User: Which surface of the target does this minibinder cover? The target is a MerR family transcriptional regulator from the Bacteroidota/Chlorobiota group, possibly just one domain of it.

Target sequence: MKKLYYSIGEICKMTGIEAHVLRYWETVFPQLSPMKGKSGARRYKEADIALILELQDLIHHKGYSTQGALKVLEKKASTPGEHQPDAKETLSGDLKRELLEIRETLSVIYQKL

Starting binder, 65 residues: SQAELFATMDKAKRLLRRLVKKMPALIPLAGMFIATASDYQDGDDSDEVKSQIKSLAAELIRRIQ

Predicted complex (target, then binder):
Amino acid sequence: MKKLYYSIGEICKMTGIEAHVLRYWETVFPQLSPMKGKSGARRYKEADIALILELQDLIHHKGYSTQGALKVLEKKASTPGEHQPDAKETLSGDLKRELLEIRETLSVIYQKL
Amino acid sequence: SQAELFATMDKAKRLLRRLVKKMPALIPLAGMFIATASDYQDGDDSDEVKSQIKSLAAELIRRIQ
Repeated sequence: MKKLYYSIGEICKMTGIEAHVLRYWETVFPQLSPMKGKSGARRYKEADIALILELQDLIHHKGYSTQGALKVLEKKASTPGEHQPDAKETLSGDLKRELLEIRETLSVIYQKL
Repeated sequence: SQAELFATMDKAKRLLRRLVKKMPALIPLAGMFIATASDYQDGDDSDEVKSQIKSLAAELIRRIQ
């Protein structure tokens, strides 16, 4: 069961963010540009949701203003990233370690609650 | 301790945000976990919120096994 698009209502339910806030973020963050269908309904892709979750963390958890969050996103985009060679051998090990760390972290939360 | 739990939740949020860029199929579960954990950190420590966090954590662990 693969879901390709999410409605603004689904995003609001998943994130707790009100629709007018999401629409405002679309005007501030050029990276957030969901398509609109023929009915005018916004259609968010998975990549858009990942960005929305990052913005929520910056603004809600870390206390950034919207302009502060914009600078964080622009800093990532304006730096092409560390020039990465095409060495694939570290990628597989990094993913395994990341998954183990996430599993351990979630397990601790489960046990302490 | 409560402070340790909150720090662990912050770590889980960071790790999940990074993971969903690599594994987008997890976005709905990760998003619900992040939102519910944030509610808990903001003071909603009801049994319902705690139970929901535990269920989402268990499902995420199962999916990344």

Advisor: Mainly the target's C-terminal helix, from Glu98 to Leu113. The binder's three helices cover its leucines and isoleucines, with salt bridges to target Glu98, Glu101 and Lys112 at the edges. All structures and effects here come from computation, not from experiment. Each variant is compared with the working design, the best binder so far.

User: Is K13I together with A25S harmful or helpful?

Advisor: Neither, by prediction. Binder positions 13, in helix 1, and 25, in helix 2, make no lasting contact with the target before or after, which probably explains the indifference. The starting binder remains the working design.

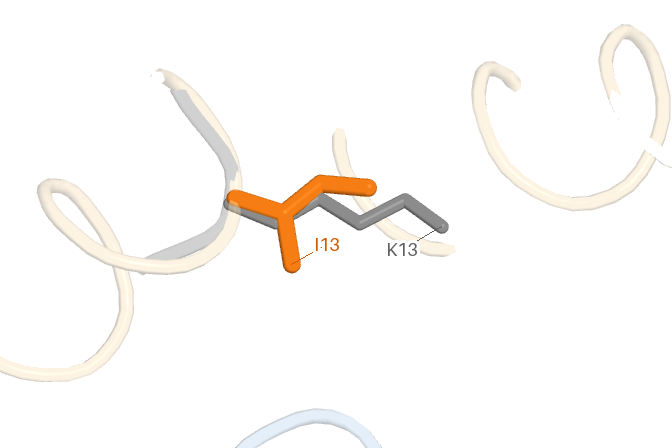
K13I, with the old binder laid onto the new pose and no target residue near enough to draw; close-ups show old side chains in gray, new ones in orange and target residues in blue. Each close-up shows one of several predicted models, with close polar atoms joined by dashes; the text goes by what most predictions agree on, which may be fewer bonds.

User: Should I64W go into the affinity-maturation round?

Advisor: No; it is predicted to undermine binding. Ile64, near the end of binder helix 3, rests against target Leu99, Ile102 and Arg103. Tryptophan keeps these and reaches target Leu106, while binder Arg17 picks up target Leu53. The added contacts don't explain the loss, though the ring may be too bulky to sit comfortably.

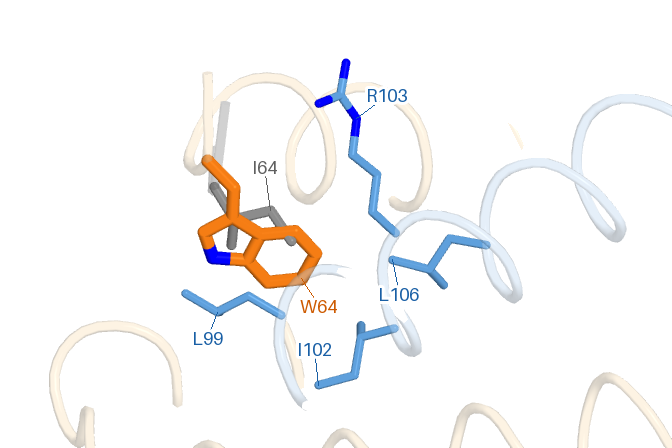
I64W beside target Leu99, Ile102, Arg103 and Leu106.

User: Choose one label for Y40F: beneficial, detrimental or neutral.

Advisor: Neutral, as modelled. Either ring at this position in binder helix 2 lies against target Leu113, so the hydroxyl appears dispensable. The working design keeps tyrosine.

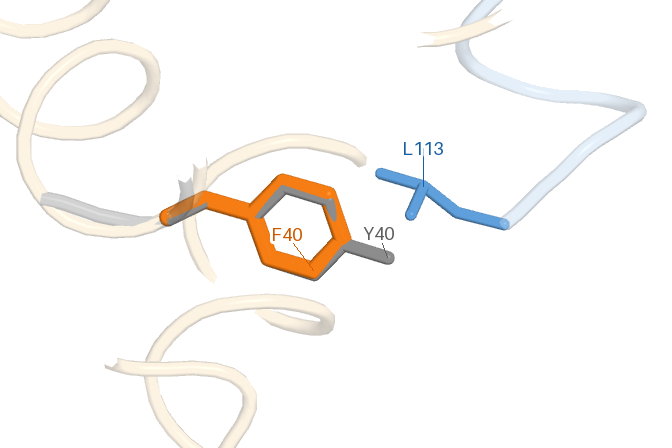
Y40F with target Leu113, the old binder laid onto the new pose.

User: Is the K54R variant a gain or a loss for binding?

Advisor: A wash, in the prediction. In binder helix 3, both long side chains lean on target Tyr110 and Leu113. Arginine adds a hydrogen bond to the Leu113 backbone, but binder Leu5 loses target Lys112, and the changes may cancel. Lysine stays.

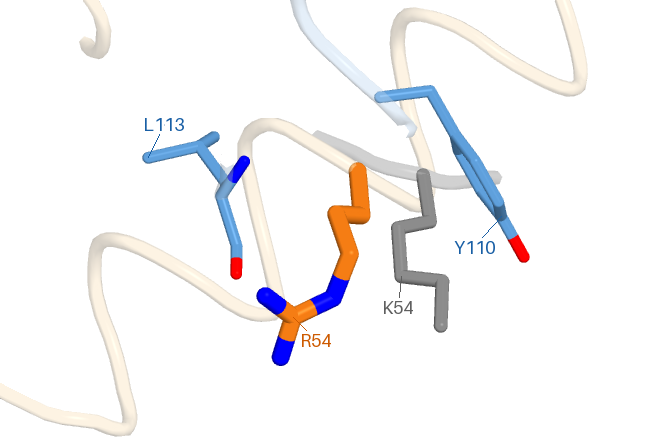
K54R beside target Tyr110 and Leu113.

User: Does M9V harm or help?

Advisor: Neither, computationally. Met9 in binder helix 1 spans target Ile109 and Leu113, whereas the shorter valine reaches only Ile109. Binder Leu5 also loses Ile109, but binder Lys50 now meets Leu113, perhaps compensating. The mutation is not kept.

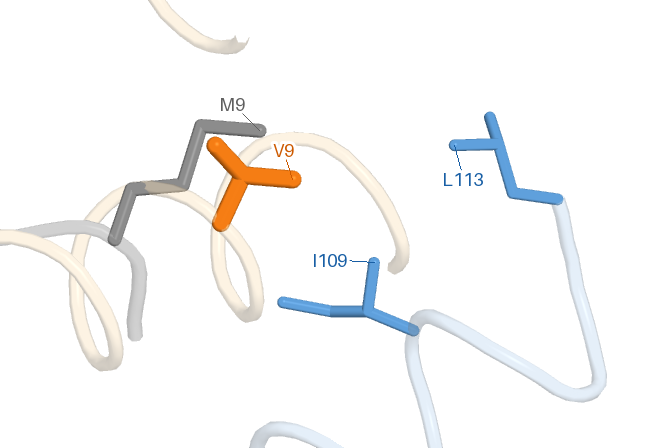
M9V with target Ile109 and Leu113.

User: Does P28D belong in the maturation round?

Advisor: Yes; it is predicted to boost binding, and it enters the working design. Pro28 in binder helix 2 only grazes target Tyr6 and Met14. Aspartate hydrogen-bonds to target Tyr24 and Thr66 and nestles against the Tyr24 ring, plausibly because a carboxylate suits hydroxyl partners in a way proline cannot.

The pose also shifts. Binder Ile27 leaves target Ile49, binder Met32 settles on target His20 and Val21, and binder Pro24 meets target Pro85. The gain may reflect this whole rearrangement, which engages the target's N-terminal region.

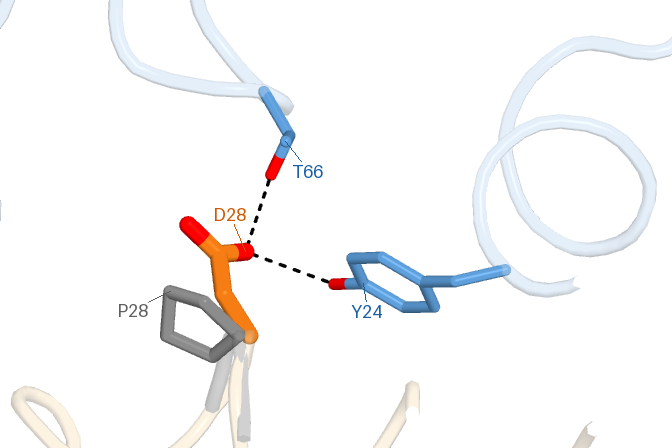
P28D with target Tyr24 and Thr66, the old binder laid onto the new pose.

User: Which label fits L15Q combined with A25S?

Advisor: Beneficial, by prediction, and both join the working design. Leu15 in binder helix 1 touches target Glu101 and Ile102. Glutamine keeps Ile102 and hydrogen-bonds to target Thr105, a reasonable fit for a partly polar patch. Binder Ala25 merely brushes target His83, while serine hydrogen-bonds to the target's loop residue Asp86 through both backbone and side chain.

Binder Pro24 moves from target Pro85 to Asp86, and binder Lys11 loses its salt bridge to target Glu101. Neither mutation can take the credit alone, and the earlier variant containing A25S had a different pose.

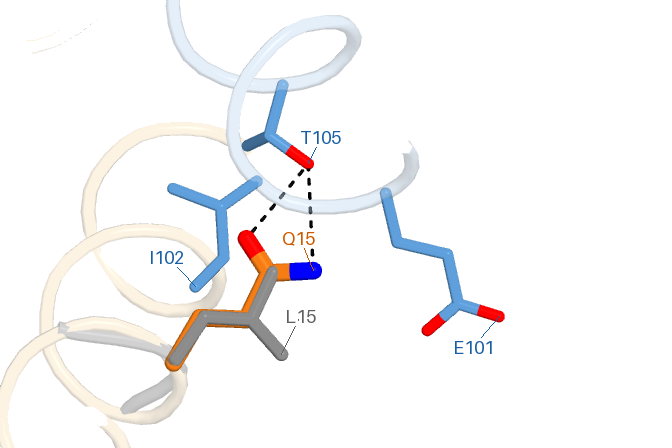
L15Q beside target Glu101, Ile102 and Thr105.

User: Is A35G with D39N a gain or a loss?

Advisor: A large predicted loss, so the pair is dropped. In binder helix 2, Ala35 sits against target Arg23, and Asp39 forms salt bridges with target Arg23, Lys36 and Arg42. Neither replacement holds a stable contact. Binder Ser25 also loses target Asp86, and binder Asp28 slips off the ring of target Tyr24. Removing a charge and loosening the helix could both matter, but this variant cannot separate them.

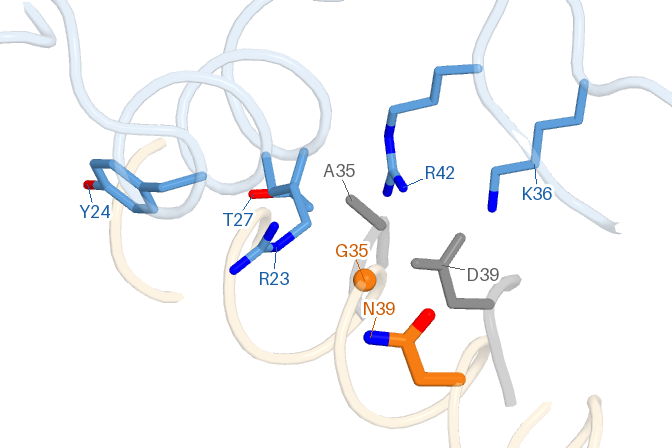
A35G and D39N near target Arg23, Tyr24, Thr27, Lys36 and Arg42.

User: Is F33I harmful or helpful?

Advisor: Apparently neither, in the model. Phe33 in binder helix 2 touches target Leu106, and isoleucine does not. Binder Leu16 gains target Ile102 and binder Lys22 gains target Leu95 and Glu98, while binder Ile61 and Ile64 lose target Ser107 and Ile102, respectively. The face seems able to repack without net benefit, and phenylalanine stays.

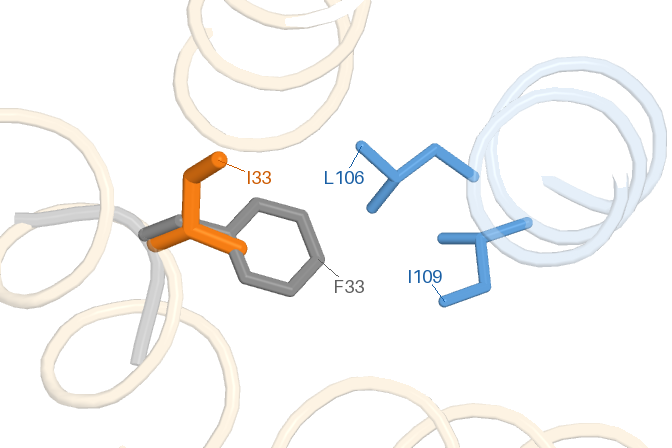
F33I near target Leu106 and Ile109.

User: Should L16M go forward for maturation?

Advisor: It is optional; predicted binding is about unchanged. Leu16 in binder helix 1 hardly reaches target Ile102, and flexible methionine makes fuller contact. However, binder Leu19 loses target Leu99 and binder Ile61 loses target Ser107, which may offset that. The working design retains leucine.

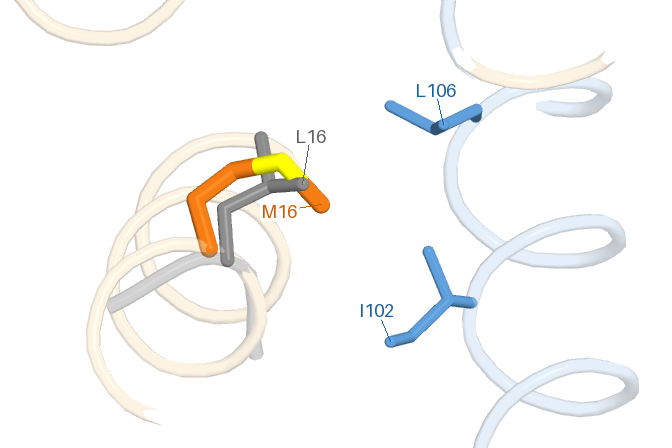
L16M near target Ile102 and Leu106.

User: How would you label K11R together with L56R?

Advisor: Strongly detrimental, as computed, and neither is kept. Position 11 in binder helix 1 touches target Thr105 as either lysine or arginine. Leu56 in binder helix 3 rests on target His20, and arginine loses that contact. The pose shifts, and binder Pro24 and Ser25 release target Asp86. Putting a long, charged residue in place of leucine is the likelier culprit, though the two mutations are not separated.

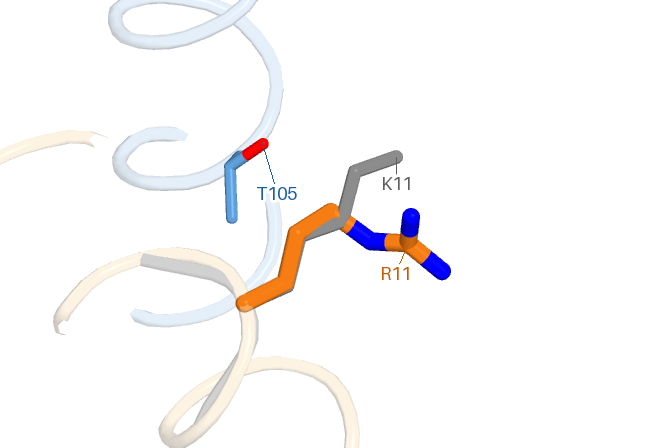
K11R with target Thr105, the old binder laid onto the new pose.

User: Is P24V a gain or a loss for binding?

Advisor: Seemingly a large loss: the prediction finds no trustworthy pose, so valine's contacts are unknown and the variant is set aside. Pro24, at the start of binder helix 2, lies against target Asp86. Its rigid ring may shape that turn for the target's loop, but this is conjecture.

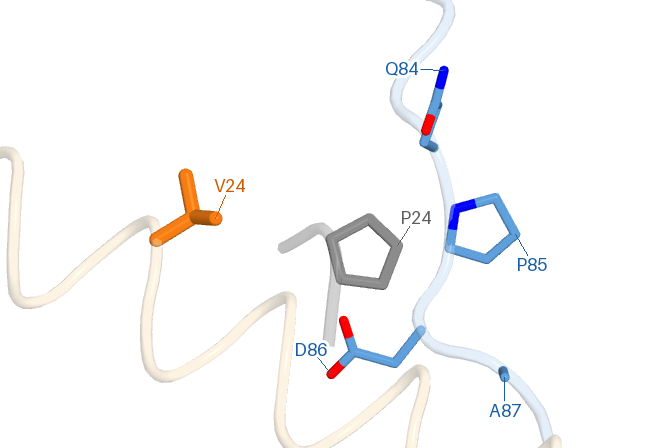
P24V laid onto the earlier design's pose, near target Gln84, Pro85, Asp86 and Ala87.

User: Does I64V harm or help?

Advisor: Neither, by prediction. Valine in binder helix 3 keeps target Leu99 and Arg103, but loses target Ile102 and a backbone hydrogen bond to Arg103. Binder Thr36 also leaves target Arg23. Given the tryptophan result, this site seems to tolerate trimming better than added bulk. Isoleucine stays.

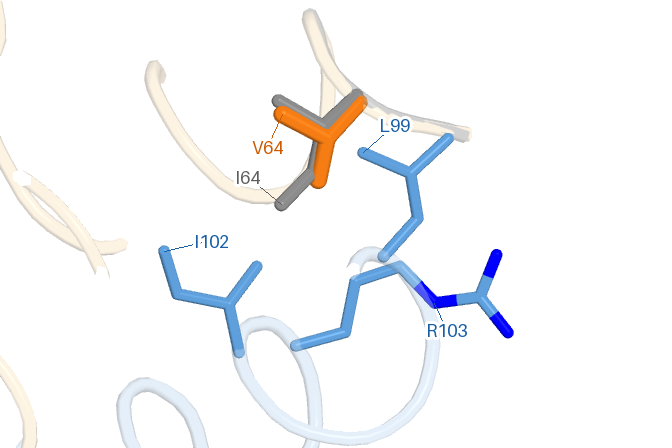
I64V with target Leu99, Ile102 and Arg103.

User: Should Q52T go into the maturation round?

Advisor: Optional; modelled binding seems unaffected, and it is not adopted. Gln52 in binder helix 3 touches target His20 and hydrogen-bonds to its backbone and to target Arg23. The shorter threonine still touches His20 but makes neither bond, and binder Thr36 and Leu56 lose target Arg23 and His20, respectively. The contacts don't explain why this costs so little.

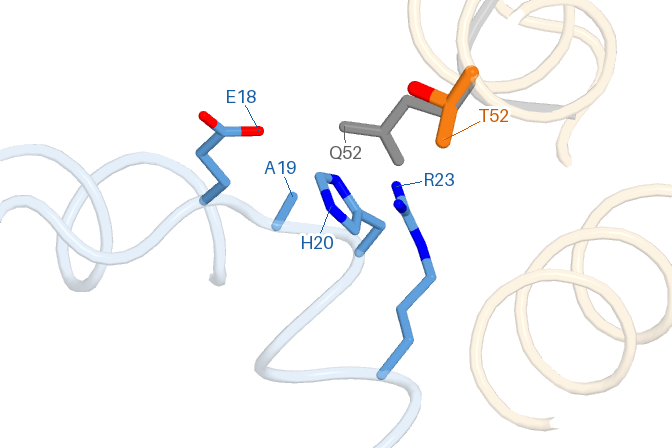
Q52T near target Glu18, Ala19, His20 and Arg23.

User: Is L56N beneficial, detrimental or neutral?

Advisor: Predicted to be strongly detrimental, so leucine stays. Asparagine in binder helix 3 loses leucine's contact with target His20. Binder Gln52 also loses its hydrogen bonds to target His20 and Arg23, and binder Glu48 its salt bridge to Arg23. Together with the arginine variant, this suggests that a nonpolar surface here seats the histidine and supports the polar contacts nearby.

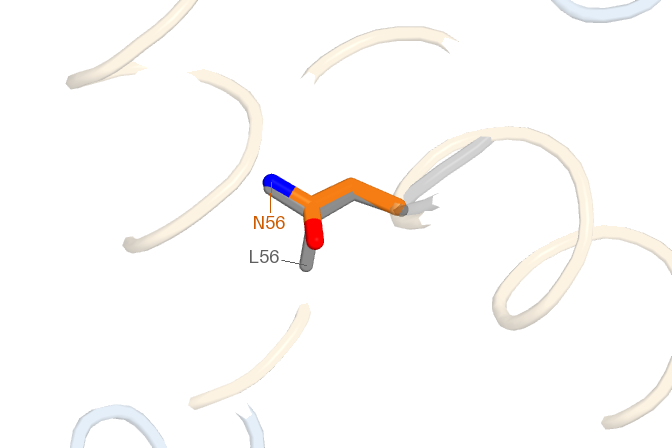
L56N, with the old binder laid onto the new pose and no target residue near enough to draw.

User: Is A35G on its own a gain or a loss?

Advisor: A large computed loss, and it is rejected. Without the methyl group, this position in binder helix 2 no longer touches target Arg23, and binder Pro24 and Ser25 let go of target Asp86. Glycine also favors helices less than alanine does, which might explain effects so far from the mutation.

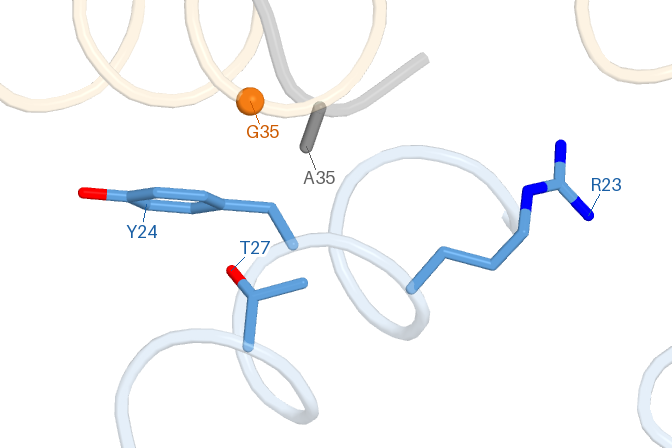
A35G near target Arg23, Tyr24 and Thr27.

User: Is D39N alone harmful or helpful?

Advisor: Very harmful, according to the model, so aspartate stays. Asparagine is similar in size but uncharged, and binder helix 2 loses its salt bridges to target Arg23, Lys36 and Arg42. The pose shifts, Asn39 only skims target Lys13, and binder Pro24 and Ser25 lose target Asp86. The negative charge appears to anchor this basic cluster. Each half of the earlier pair is thus damaging by itself.

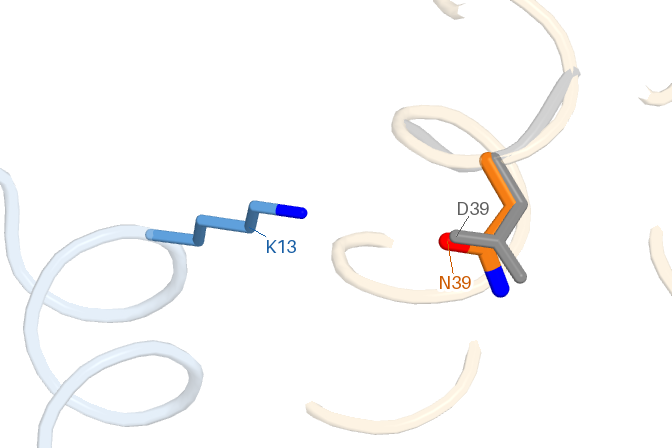
D39N with target Lys13, the old binder laid onto the new pose.

User: Does M32V belong in the maturation round?

Advisor: No; it is expected to undermine binding severely. Met32 in binder helix 2 stretches across target His20, Val21 and Tyr24, while valine reaches only His20. Binder Asp28 loses its hydrogen bond to target Tyr24, and binder Ser25 its bonds to target Asp86. A short, branched side chain probably cannot fill this space.

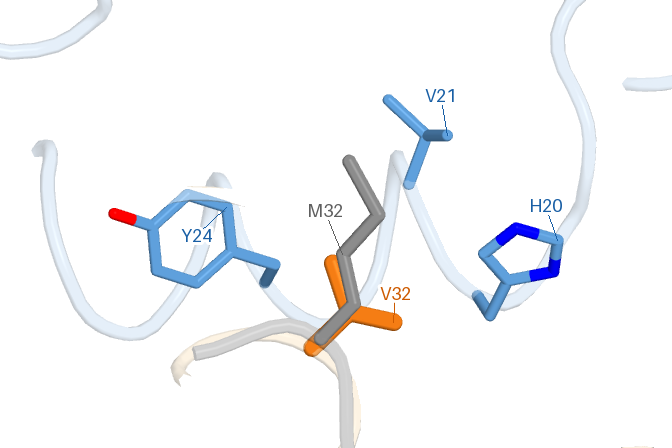
M32V beside target His20, Val21 and Tyr24.

User: Which label goes to Q52E?

Advisor: Beneficial, as predicted, and it joins the working design. Glutamate in binder helix 3 keeps glutamine's contact with target His20 and the hydrogen bond to its backbone. It adds a bond to the His20 side chain, touches target Ala19, and turns the hydrogen bond with target Arg23 into a salt bridge. Since threonine and glutamine fare alike, the charge is the likely advantage.

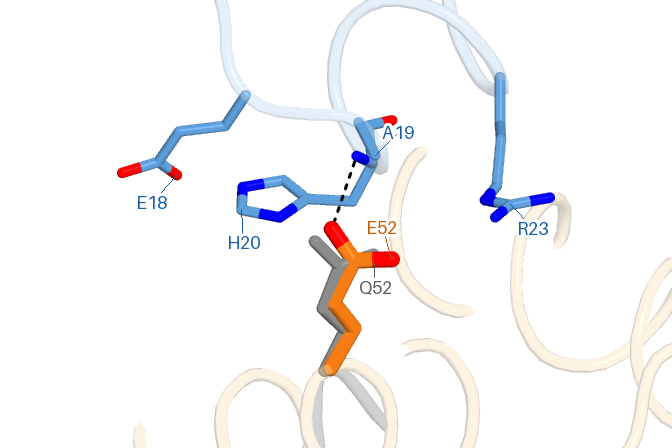
Q52E near target Glu18, Ala19, His20 and Arg23.

User: Which design is best overall, and what does this target want from a binder?

Advisor: The best carries L15Q, A25S, P28D and Q52E. Its predicted binding is far better than the starting binder's, with a confidently modelled interface, although Ser25's bonds to target Asp86 do not persist in it.

Final binder: SQAELFATMDKAKRQLRRLVKKMPSLIDLAGMFIATASDYQDGDDSDEVKSEIKSLAAELIRRIQ

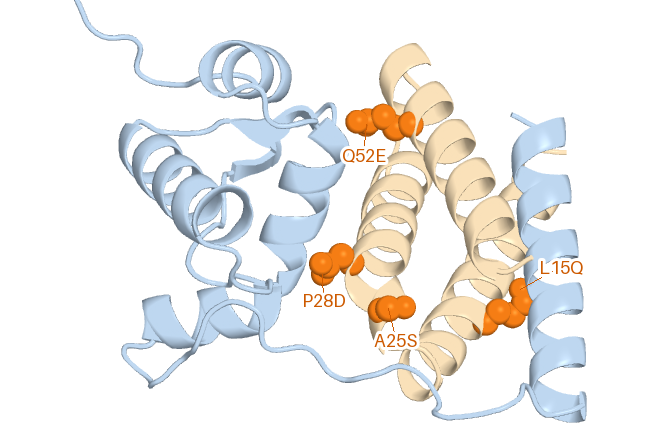
The whole final complex, with the target pale blue, the binder pale orange and side chains that differ from the start as orange spheres.

The predictions favor a binder that covers two surfaces. On the target's C-terminal helix, they favor moderately sized hydrophobic residues, such as binder Leu19, Leu60, Ile61 and Ile64, against target Leu99, Ile102 and Leu106, with binder Gln15 accommodated beside target Thr105. Conservative mutations along this helix change little.

The target's N-terminal region is more demanding. There the predictions favor carboxylates: binder Asp39 for target Arg23, Lys36 and Arg42, binder Glu52 for target His20 and Arg23, and binder Asp28 for target Tyr24 and Thr66. Among these they favor nonpolar support, with long Met32 across target His20, Val21 and Tyr24, Leu56 on His20, and small Ala35 against Arg23. Binder Pro24 is favored beside the target's Asp86 loop.

They disfavor neutralizing binder position 39, shortening 32, and placing glycine at 35, a polar residue at 56, valine at 24 or tryptophan at 64.